# Minibinder mutations against a Desulfonatronum anti-sigma regulatory factor

The target is the anti-sigma regulatory factor (Ser/Thr protein kinase) from Desulfonatronum.

Target sequence: MRQNNPPGFDRLSLPAEYSSLDTFQEFVQERAESAGLPPSAYLKIVMVQEEVLLNIFKNAYPPERQGLVELACGQQEDGQGFLVRYTDQGRPFDPLSAPPPDVTLDIDDREEGGLGILLMKKMSRSQHYQREGDSNILELVFDP

Starting binder sequence: MRRHIEMTPEQAREATISLARSLGLDVSPEELERLARFIARKQAEHVGVDYDDVLATMRRTLQ

This is the structural model for those sequences.
């Protein structure tokens, strides 16, 4: 019954690298504002998005391969919230359930490493990951 | 290269209270404190508000 393609939503594809971050943030903020979300709501989106995108930039593609991330977003009908969808063609990686792959040292097992997942769960209404063909797809829904 | 969200002081305070309420009461006190500090840091970075003011507001809201 339900399709996983949100029709009519604006989309943006950029290289999976840190220089793309500001453009993705502007894209989402403009769409959230146009949908009438208050600043407190799109602050949640921007904070969560930074964690999500930095994780994808770090993990989705090996350093020798230039890959893309597609962001689609928009207000859903019938009070179902603001949807943000991230798609990449990298290696399979579920940001919601994957433990650190090798805790080799004093890396991010402290404050910031585990907080991204908790932040997603606390700041968004719902989170869904799936691997479809060669694509990782992460969907988050935010309340106004 | 700066990212910013424009807010009045009143909007920033309301956003802080809203973020604190989103944390809920089902996390441990240690997790709650870590999240509060993380959120205060991010608000300072994205909105340009004072870290200590945000953290104090969050703590009052969470008590």
């Amino acid at each position: 019954m339900r399709q996983n393609n949100p029709p009519g939503f604006d989309r943006l594809s950029l290289p999976a690298e840190y220089s793309s971050l500001d453009t993705f943030q502007e894209f989402v903020q403009e769409r959230a504002e146009s949908a009438g979300l208050p600043p407190s709501a799109y602050l949640k989106i921007v904070m969560v998005q930074e964690e999500v995108l930095l994780n994808i930039f770090k993990n989705a593609y090996p350093p020798e391969r230039q890959g893309l991330v597609e962001l689609a977003c928009g207000q859903q009908e019938d009070g179902q919230g603001f949807l943000v969808r991230y798609t990449d063609q990298g290696r399979p990686f579920d940001p919601l359930s994957a433990p650190p792959p090798d805790v080799t040292l004093d890396i991010d097992d402290r404050e910031e490493g585990g907080l991204g997942i908790l932040l997603m769960k606390k700041m968004s209404r719902s989170q869904h990951y799936q691997r479809e063909g060669d694509s990782n797809i992460l969907e988050l829904v935010f309340d106004p | 290269m700066r990212r910013h969200i424009e807010m009045t002081p009143e909007q920033a305070r309301e956003a802080t209270i809203s973020l604190a309420r989103s944390l809920g009461l089902d996390v441990s006190p240690e997790e709650l404190e870590r999240l509060a500090r993380f959120i205060a840091r991010k608000q300072a970075e994205h909105v340009g508000v004072d870290y200590d003011d945000v953290l104090a507001t969050m703590r009052r809201t969470l008590q």

Every structure and every effect on binding described here is a computed prediction, not a measurement.

## 1. Candidate L19A/E45R

In silico, L19A with E45R should raise affinity far above that of the starting design. Binder E45, on helix 2, sits close to the like charge of target E50, and arginine turns that repulsion into a salt bridge. On helix 1, L19 rests against target K44, M47 and M123, whereas alanine only grazes K44 and M123. Elsewhere, binder S18 gains a hydrogen bond to target K44, binder R34 gains one to the backbone of target E111, and binder I39 meets target L119.

The charge reversal is a plausible cause, although its effect cannot be separated from that of L19A. This candidate becomes the incumbent, the design on which further mutations are made.

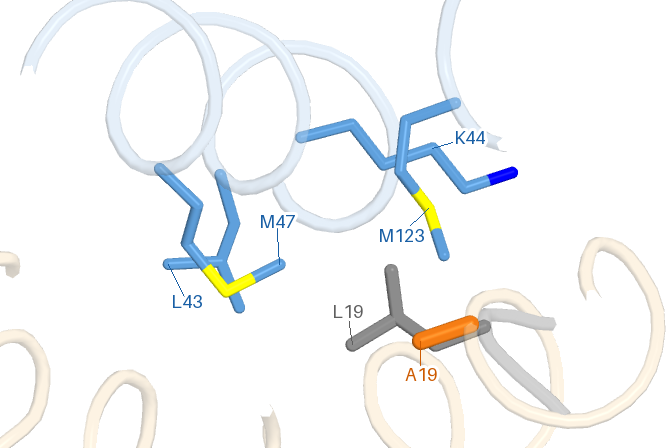
L19A with target L43, K44, M47 and M123, showing the old side chain in gray, the new one in orange and target residues in blue. These views use one predicted model apiece and draw its polar contacts as dashes; the description keeps to bonds found in a majority of the models.

## 2. Candidate A19S/S22N

The A19S/S22N variant's predicted affinity falls sharply. In the incumbent, binder S22 hydrogen-bonds to target K44 and lies against target M123, with A19 at the fringe of both. The variant has no reliable placement on the target, so its contacts are unknown. A longer amide may miss the lysine, and extra polarity may suit the methionine poorly. Neither mutation is kept.

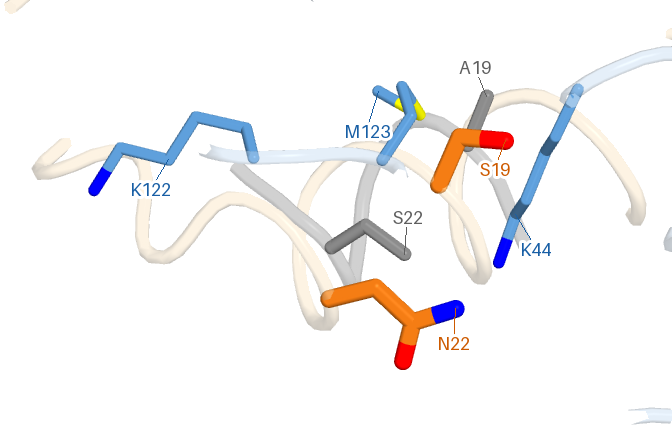
S22N and A19S laid onto the incumbent's pose, with target K44, K122 and M123.

## 3. Candidate R3I/H46Y

R3I with H46Y probably improves binding, according to the prediction. On helix 2, tyrosine preserves the histidine's packing with target V46 and its hydrogen bond to target E50, and adds a hydrogen bond to target Q25. In the binder's N-terminal loop, position 3 trades a salt bridge with target E26 for packing along Q25 and E26. Binder A19 also settles against target M123. The tyrosine's longer reach may help, but either mutation could be responsible. Both enter the new incumbent.

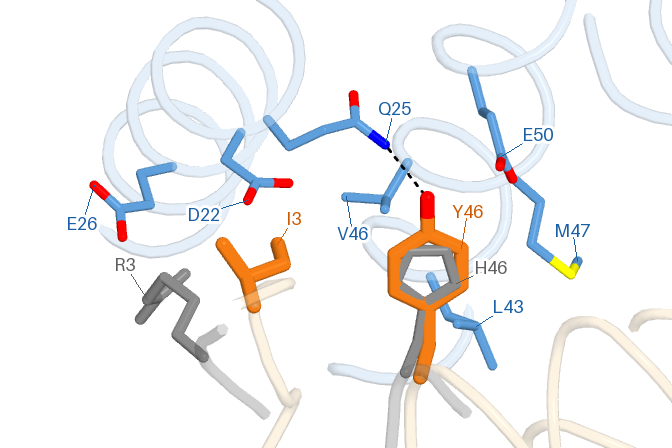
H46Y and R3I with target D22, Q25, E26, L43, V46, M47 and E50.

## 4. Candidate A19D/Y46L

The A19D/Y46L variant is expected to associate with the target far less readily than the incumbent. No dependable bound structure emerges. Leucine cannot make the hydrogen bonds that binder Y46 offers target Q25 and E50, and aspartate would put a charge against the nonpolar side chain of target M123. Either could account for the loss, and the incumbent stays.

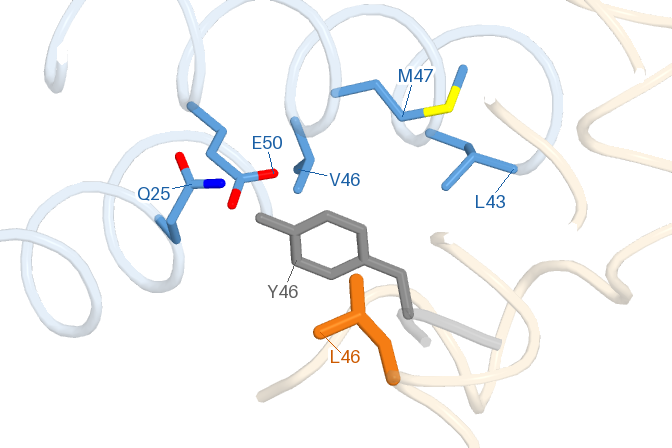
Y46L laid onto the incumbent's pose, with target Q25, L43, V46, M47 and E50.

## 5. Candidate R37N/Y46H

Applied to the incumbent, R37N and Y46H yield a much looser predicted binder. Its position on the target is uncertain. Histidine would probably give up the hydrogen bond to target Q25, yet earlier designs dock with H46, and binder R37 has no consistent target partner. The contacts therefore do not explain the size of the drop. The pair is discarded.

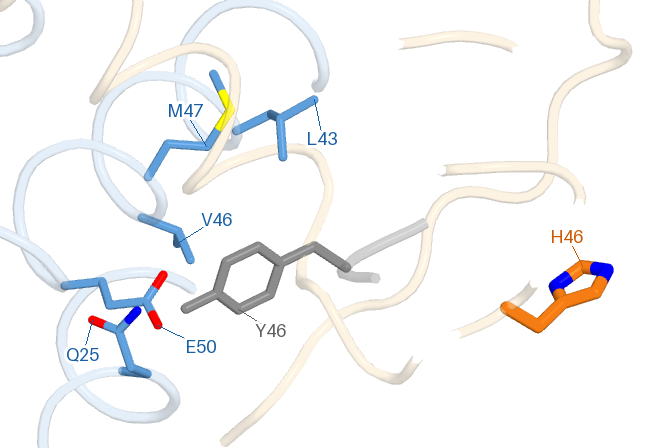
Y46H laid onto the incumbent's pose, with target Q25, L43, V46, M47 and E50.

## 6. Candidate A19G/L23N

In silico, A19G with L23N should lower affinity greatly. Binder L23 lies against target K122 and M123, and its backbone hydrogen-bonds to K122, while asparagine merely brushes target K121. Glycine at binder position 19 makes only glancing contacts. Binder S22 also loses target K44 and M123, and binder D26 loses its salt bridge to target K122. Reduced nonpolar contact and two poorer helix formers may together loosen this end of helix 1. The incumbent stands.

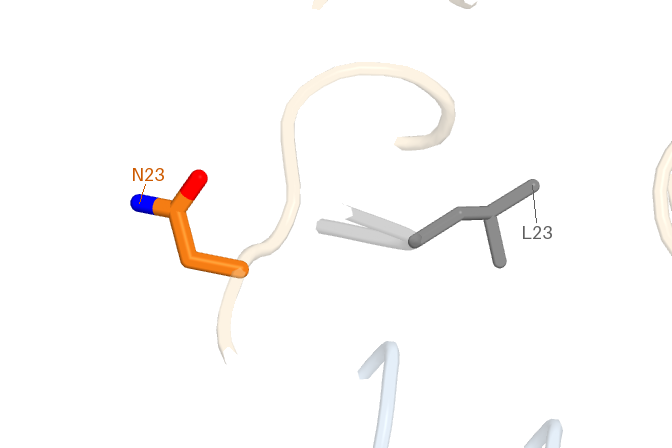
L23N, with the incumbent binder laid onto the variant's pose and no target residue close enough to draw.

## 7. Candidate R34I/Y46E

The R34I/Y46E variant's computed affinity drops steeply. It cannot be placed on the target with confidence. Glutamate would replace the tyrosine's ring and bring a negative charge next to target E50, a likely source of repulsion. Binder R34 leans on target L115, and a shorter, branched isoleucine may also cost something there. Neither mutation carries forward.

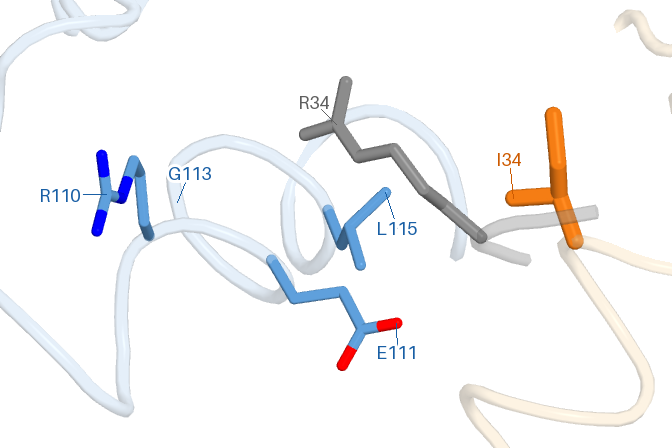
R34I laid onto the incumbent's pose, with target R110, E111, G113 and L115.

## 8. Candidate M1Q/V27D

M1Q with V27D probably makes little difference to modelled binding. Binder residue 1 only skims target D22 in either form. The new binder D27 forms a salt bridge with target K122, but neighboring D26 loses its own, and binder A19 and L23 slip off target M123. The lysine appears simply to change partners, which would fit the lack of a gain. The incumbent is retained.

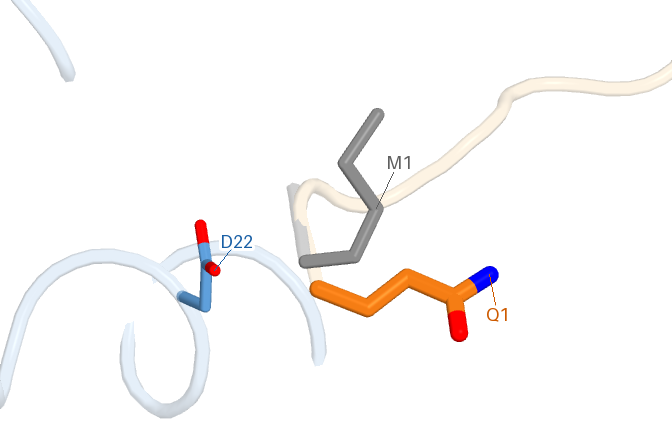
M1Q with target D22.

## 9. Candidate I5N/Q11L

With I5N and Q11L, the binder is predicted to associate far less readily than the incumbent. Binder I5 covers a largely hydrophobic patch formed by target Q29, Y42, L43 and V46, where asparagine finds no lasting contact. Binder I3 also shifts from target Q25 and E26 to Q29. Leucine at binder position 11 fits more closely against target P39, so the lost loop anchor is the likelier cause. Both mutations are dropped.

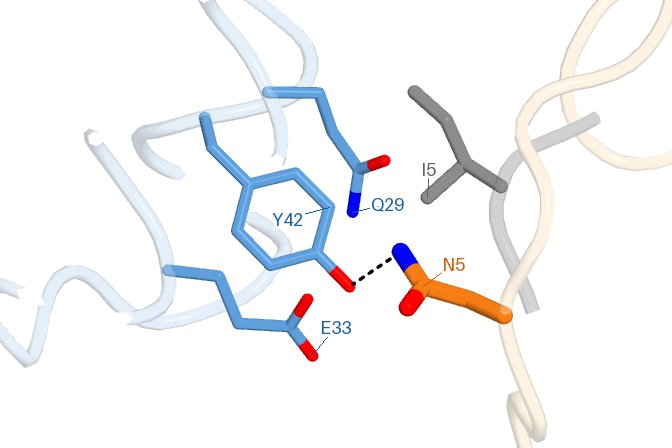
I5N, with the incumbent binder laid onto the variant's pose, near target Q29, E33 and Y42.

## 10. Candidate R2S/A19F

Applied together, R2S and A19F yield a binder predicted to be roughly equivalent to the incumbent. Binder position 2 remains at the edge of target D22. Phenylalanine extends the alanine's contact with target M123 to L43, K44 and M47, but binder S18 and S22 lose their hydrogen bonds to target K44. Position 19 thus seems to have room for bulk, with the added packing perhaps offset by the lost polar contacts. The incumbent is unchanged.

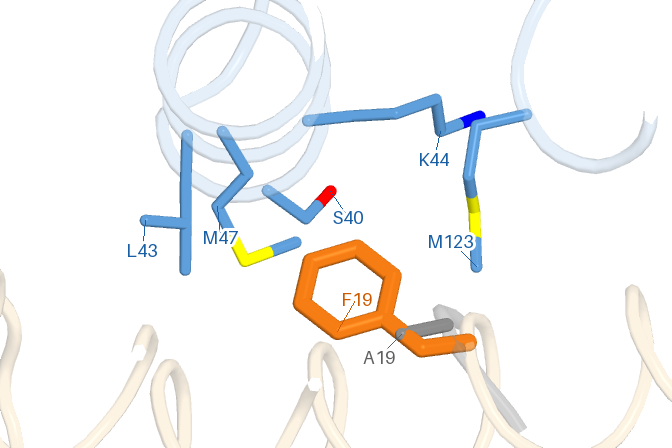
A19F with target S40, L43, K44, M47 and M123.

## 11. Candidate R34H/I39R

In silico, R34H with I39R should reduce affinity by a wide margin. No convincing complex is found. Binder I39 sits against target M47 and L119, and forcing a long, charged arginine into that hydrophobic site would probably be costly. R34H may also disturb the contact with target L115. The candidate is set aside.

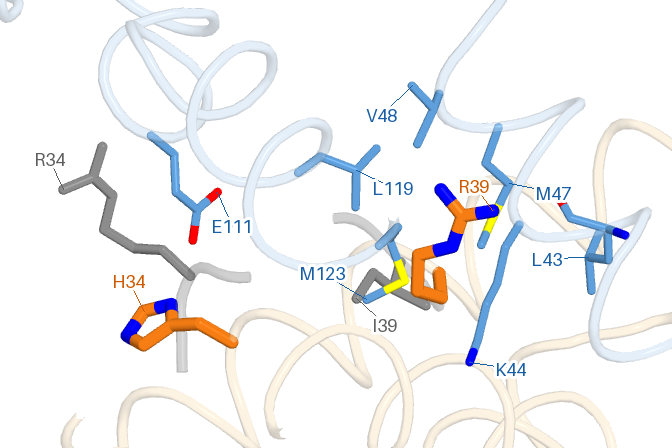
R34H and I39R laid onto the incumbent's pose, with target L43, K44, M47, V48, E111, L119 and M123.

## 12. Candidate L23F/D26P

The L23F/D26P variant's predicted affinity decreases. Phenylalanine reaches target L118 and L119 as well as K122 and M123, but the backbone hydrogen bond to K122 disappears. Proline removes the binder loop's salt bridge to the same lysine. Binder A19 and S22 also part from target M123, and binder I39 from target M47. The ring's extra surface apparently does not repay these losses, and the incumbent stays.

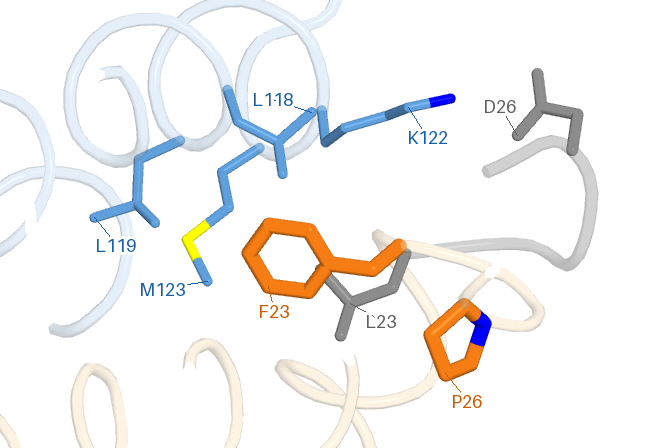
L23F and D26P with target L118, L119, K122 and M123.

## 13. Candidate S22A/I39S

S22A with I39S probably impairs binding severely, going by the prediction. The bound arrangement is unresolved. Alanine lacks the hydroxyl that links binder S22 to target K44, and serine is likely too small and polar to replace binder I39 against target M47 and L119. Both helices are altered at once, so the loss cannot be assigned to either. Neither mutation is kept.

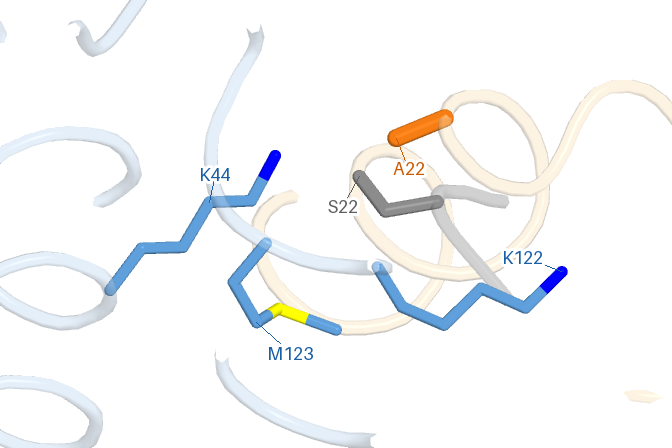
S22A laid onto the incumbent's pose, with target K44, K122 and M123.

## 14. Candidate I3F/Q43I

The I3F/Q43I variant is expected to associate more readily than the incumbent. Where binder I3 meets target Q25 and E26, phenylalanine also spreads over D22, Q29 and V46. On helix 2, isoleucine keeps the glutamine's contact with target L43 and adds M47, although binder V47 moves off target L43. Each mutation lays more nonpolar surface on the target's helices, so both may contribute. This candidate becomes the incumbent.

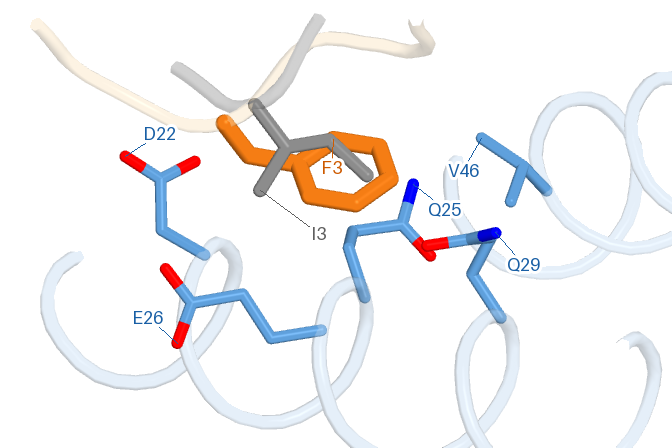
I3F with target D22, Q25, E26, Q29 and V46.

## 15. Candidate I39V/R41S

Applied to the new incumbent, I39V and R41S yield a binder of about equal computed affinity. Valine stays on target M47 and exchanges L119 for M123. Serine gives up the salt bridge from binder R41 to target E112, and binder L23 loses its packing with target K122. This suggests that a slightly smaller hydrophobic residue suffices at position 39 and that this salt bridge is dispensable. The mutations are not adopted.

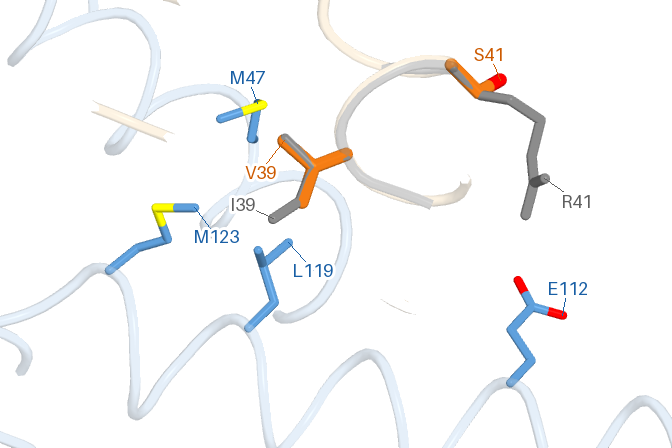
I39V and R41S with target M47, E112, L119 and M123.

## 16. Candidate A15N/K42R

In silico, A15N with K42R should lower affinity. Binder K42 pairs with target E50 and E51 while its chain lies along M47 and L119. Arginine pairs with target E51 and E112 instead, leaving E50 and L119. Binder N15 adds contact with target P39 and a hydrogen bond to the backbone of S40, but binder M7 loses target P39 and L43, and binder I5 loses target V46.

Binder R34 and R37 gain polar contacts with target R110 and E111, respectively, yet the lost packing seems to matter more. The incumbent holds.

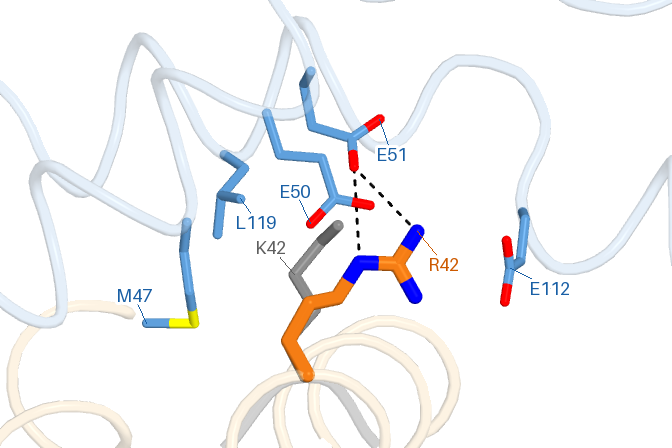
K42R with target M47, E50, E51, E112 and L119.

## 17. Candidate F3Y/I5V

The F3Y/I5V variant's predicted affinity is essentially maintained. Tyrosine keeps the phenylalanine's footprint, adding a hydrogen bond to target Q29 and, through its backbone, one to target D22. Valine retains target Y42 but falls short of L43 and V46, while binder V47 regains target L43. The gains and losses may cancel, and the incumbent remains.

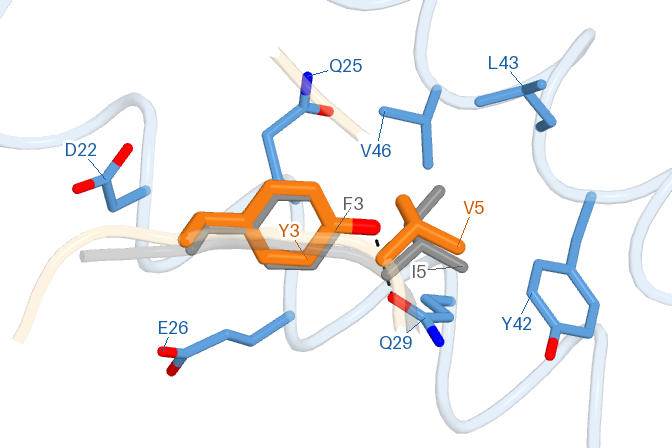
F3Y and I5V with target D22, Q25, E26, Q29, Y42, L43 and V46.

## The final design and what the predictions favor

The best design overall is candidate 14, which carries R3F, L19A, Q43I, E45R and H46Y relative to the start. It is predicted to bind far better than the starting design, and its interface is modelled with confidence.

Final binder sequence: MRFHIEMTPEQAREATISAARSLGLDVSPEELERLARFIARKIARYVGVDYDDVLATMRRTLQ

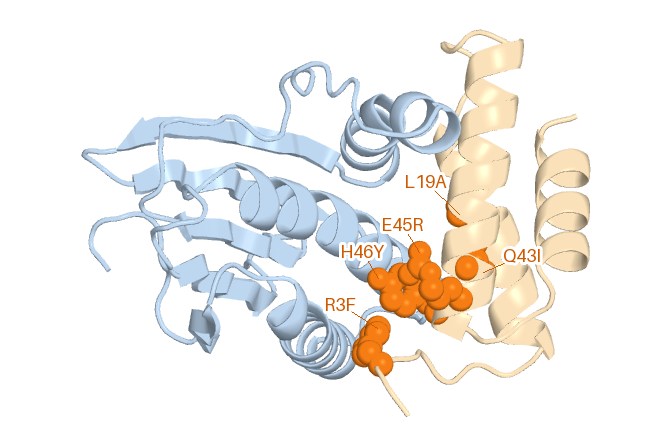
The whole final complex, with the target in pale blue, the binder in pale orange and the side chains that differ from the start as orange spheres.

The predictions favor hydrophobic cover for target L43, M47, L115, L118 and L119, supplied on helix 2 by binder L35, F38, I39 and I43. Valine appears tolerable at position 39. In the binder's N-terminal loop, they favor an aromatic ring at position 3 against the target helix bearing Q25 and E26, with nonpolar I5 and M7 covering target P39, Y42, L43 and V46.

Around acidic target E50 and E51, the preferred binder has positive charges and hydrogen-bond donors: lysine at 42, arginine at 45 and tyrosine at 46. At the target's lysines, binder S18 and S22 offer hydroxyls to K44, while binder L23 and a loop aspartate hold K122. Binder position 19 accommodates nonpolar side chains as different as alanine and phenylalanine.

Because the mutations come in pairs, lessons about single positions are inferences. With that limit, the predictions disfavor an acidic residue near target E50, polar or charged residues at binder positions 5, 19, 23 and 39, and new contacts gained at the expense of the packing around target L43, M47 and L119.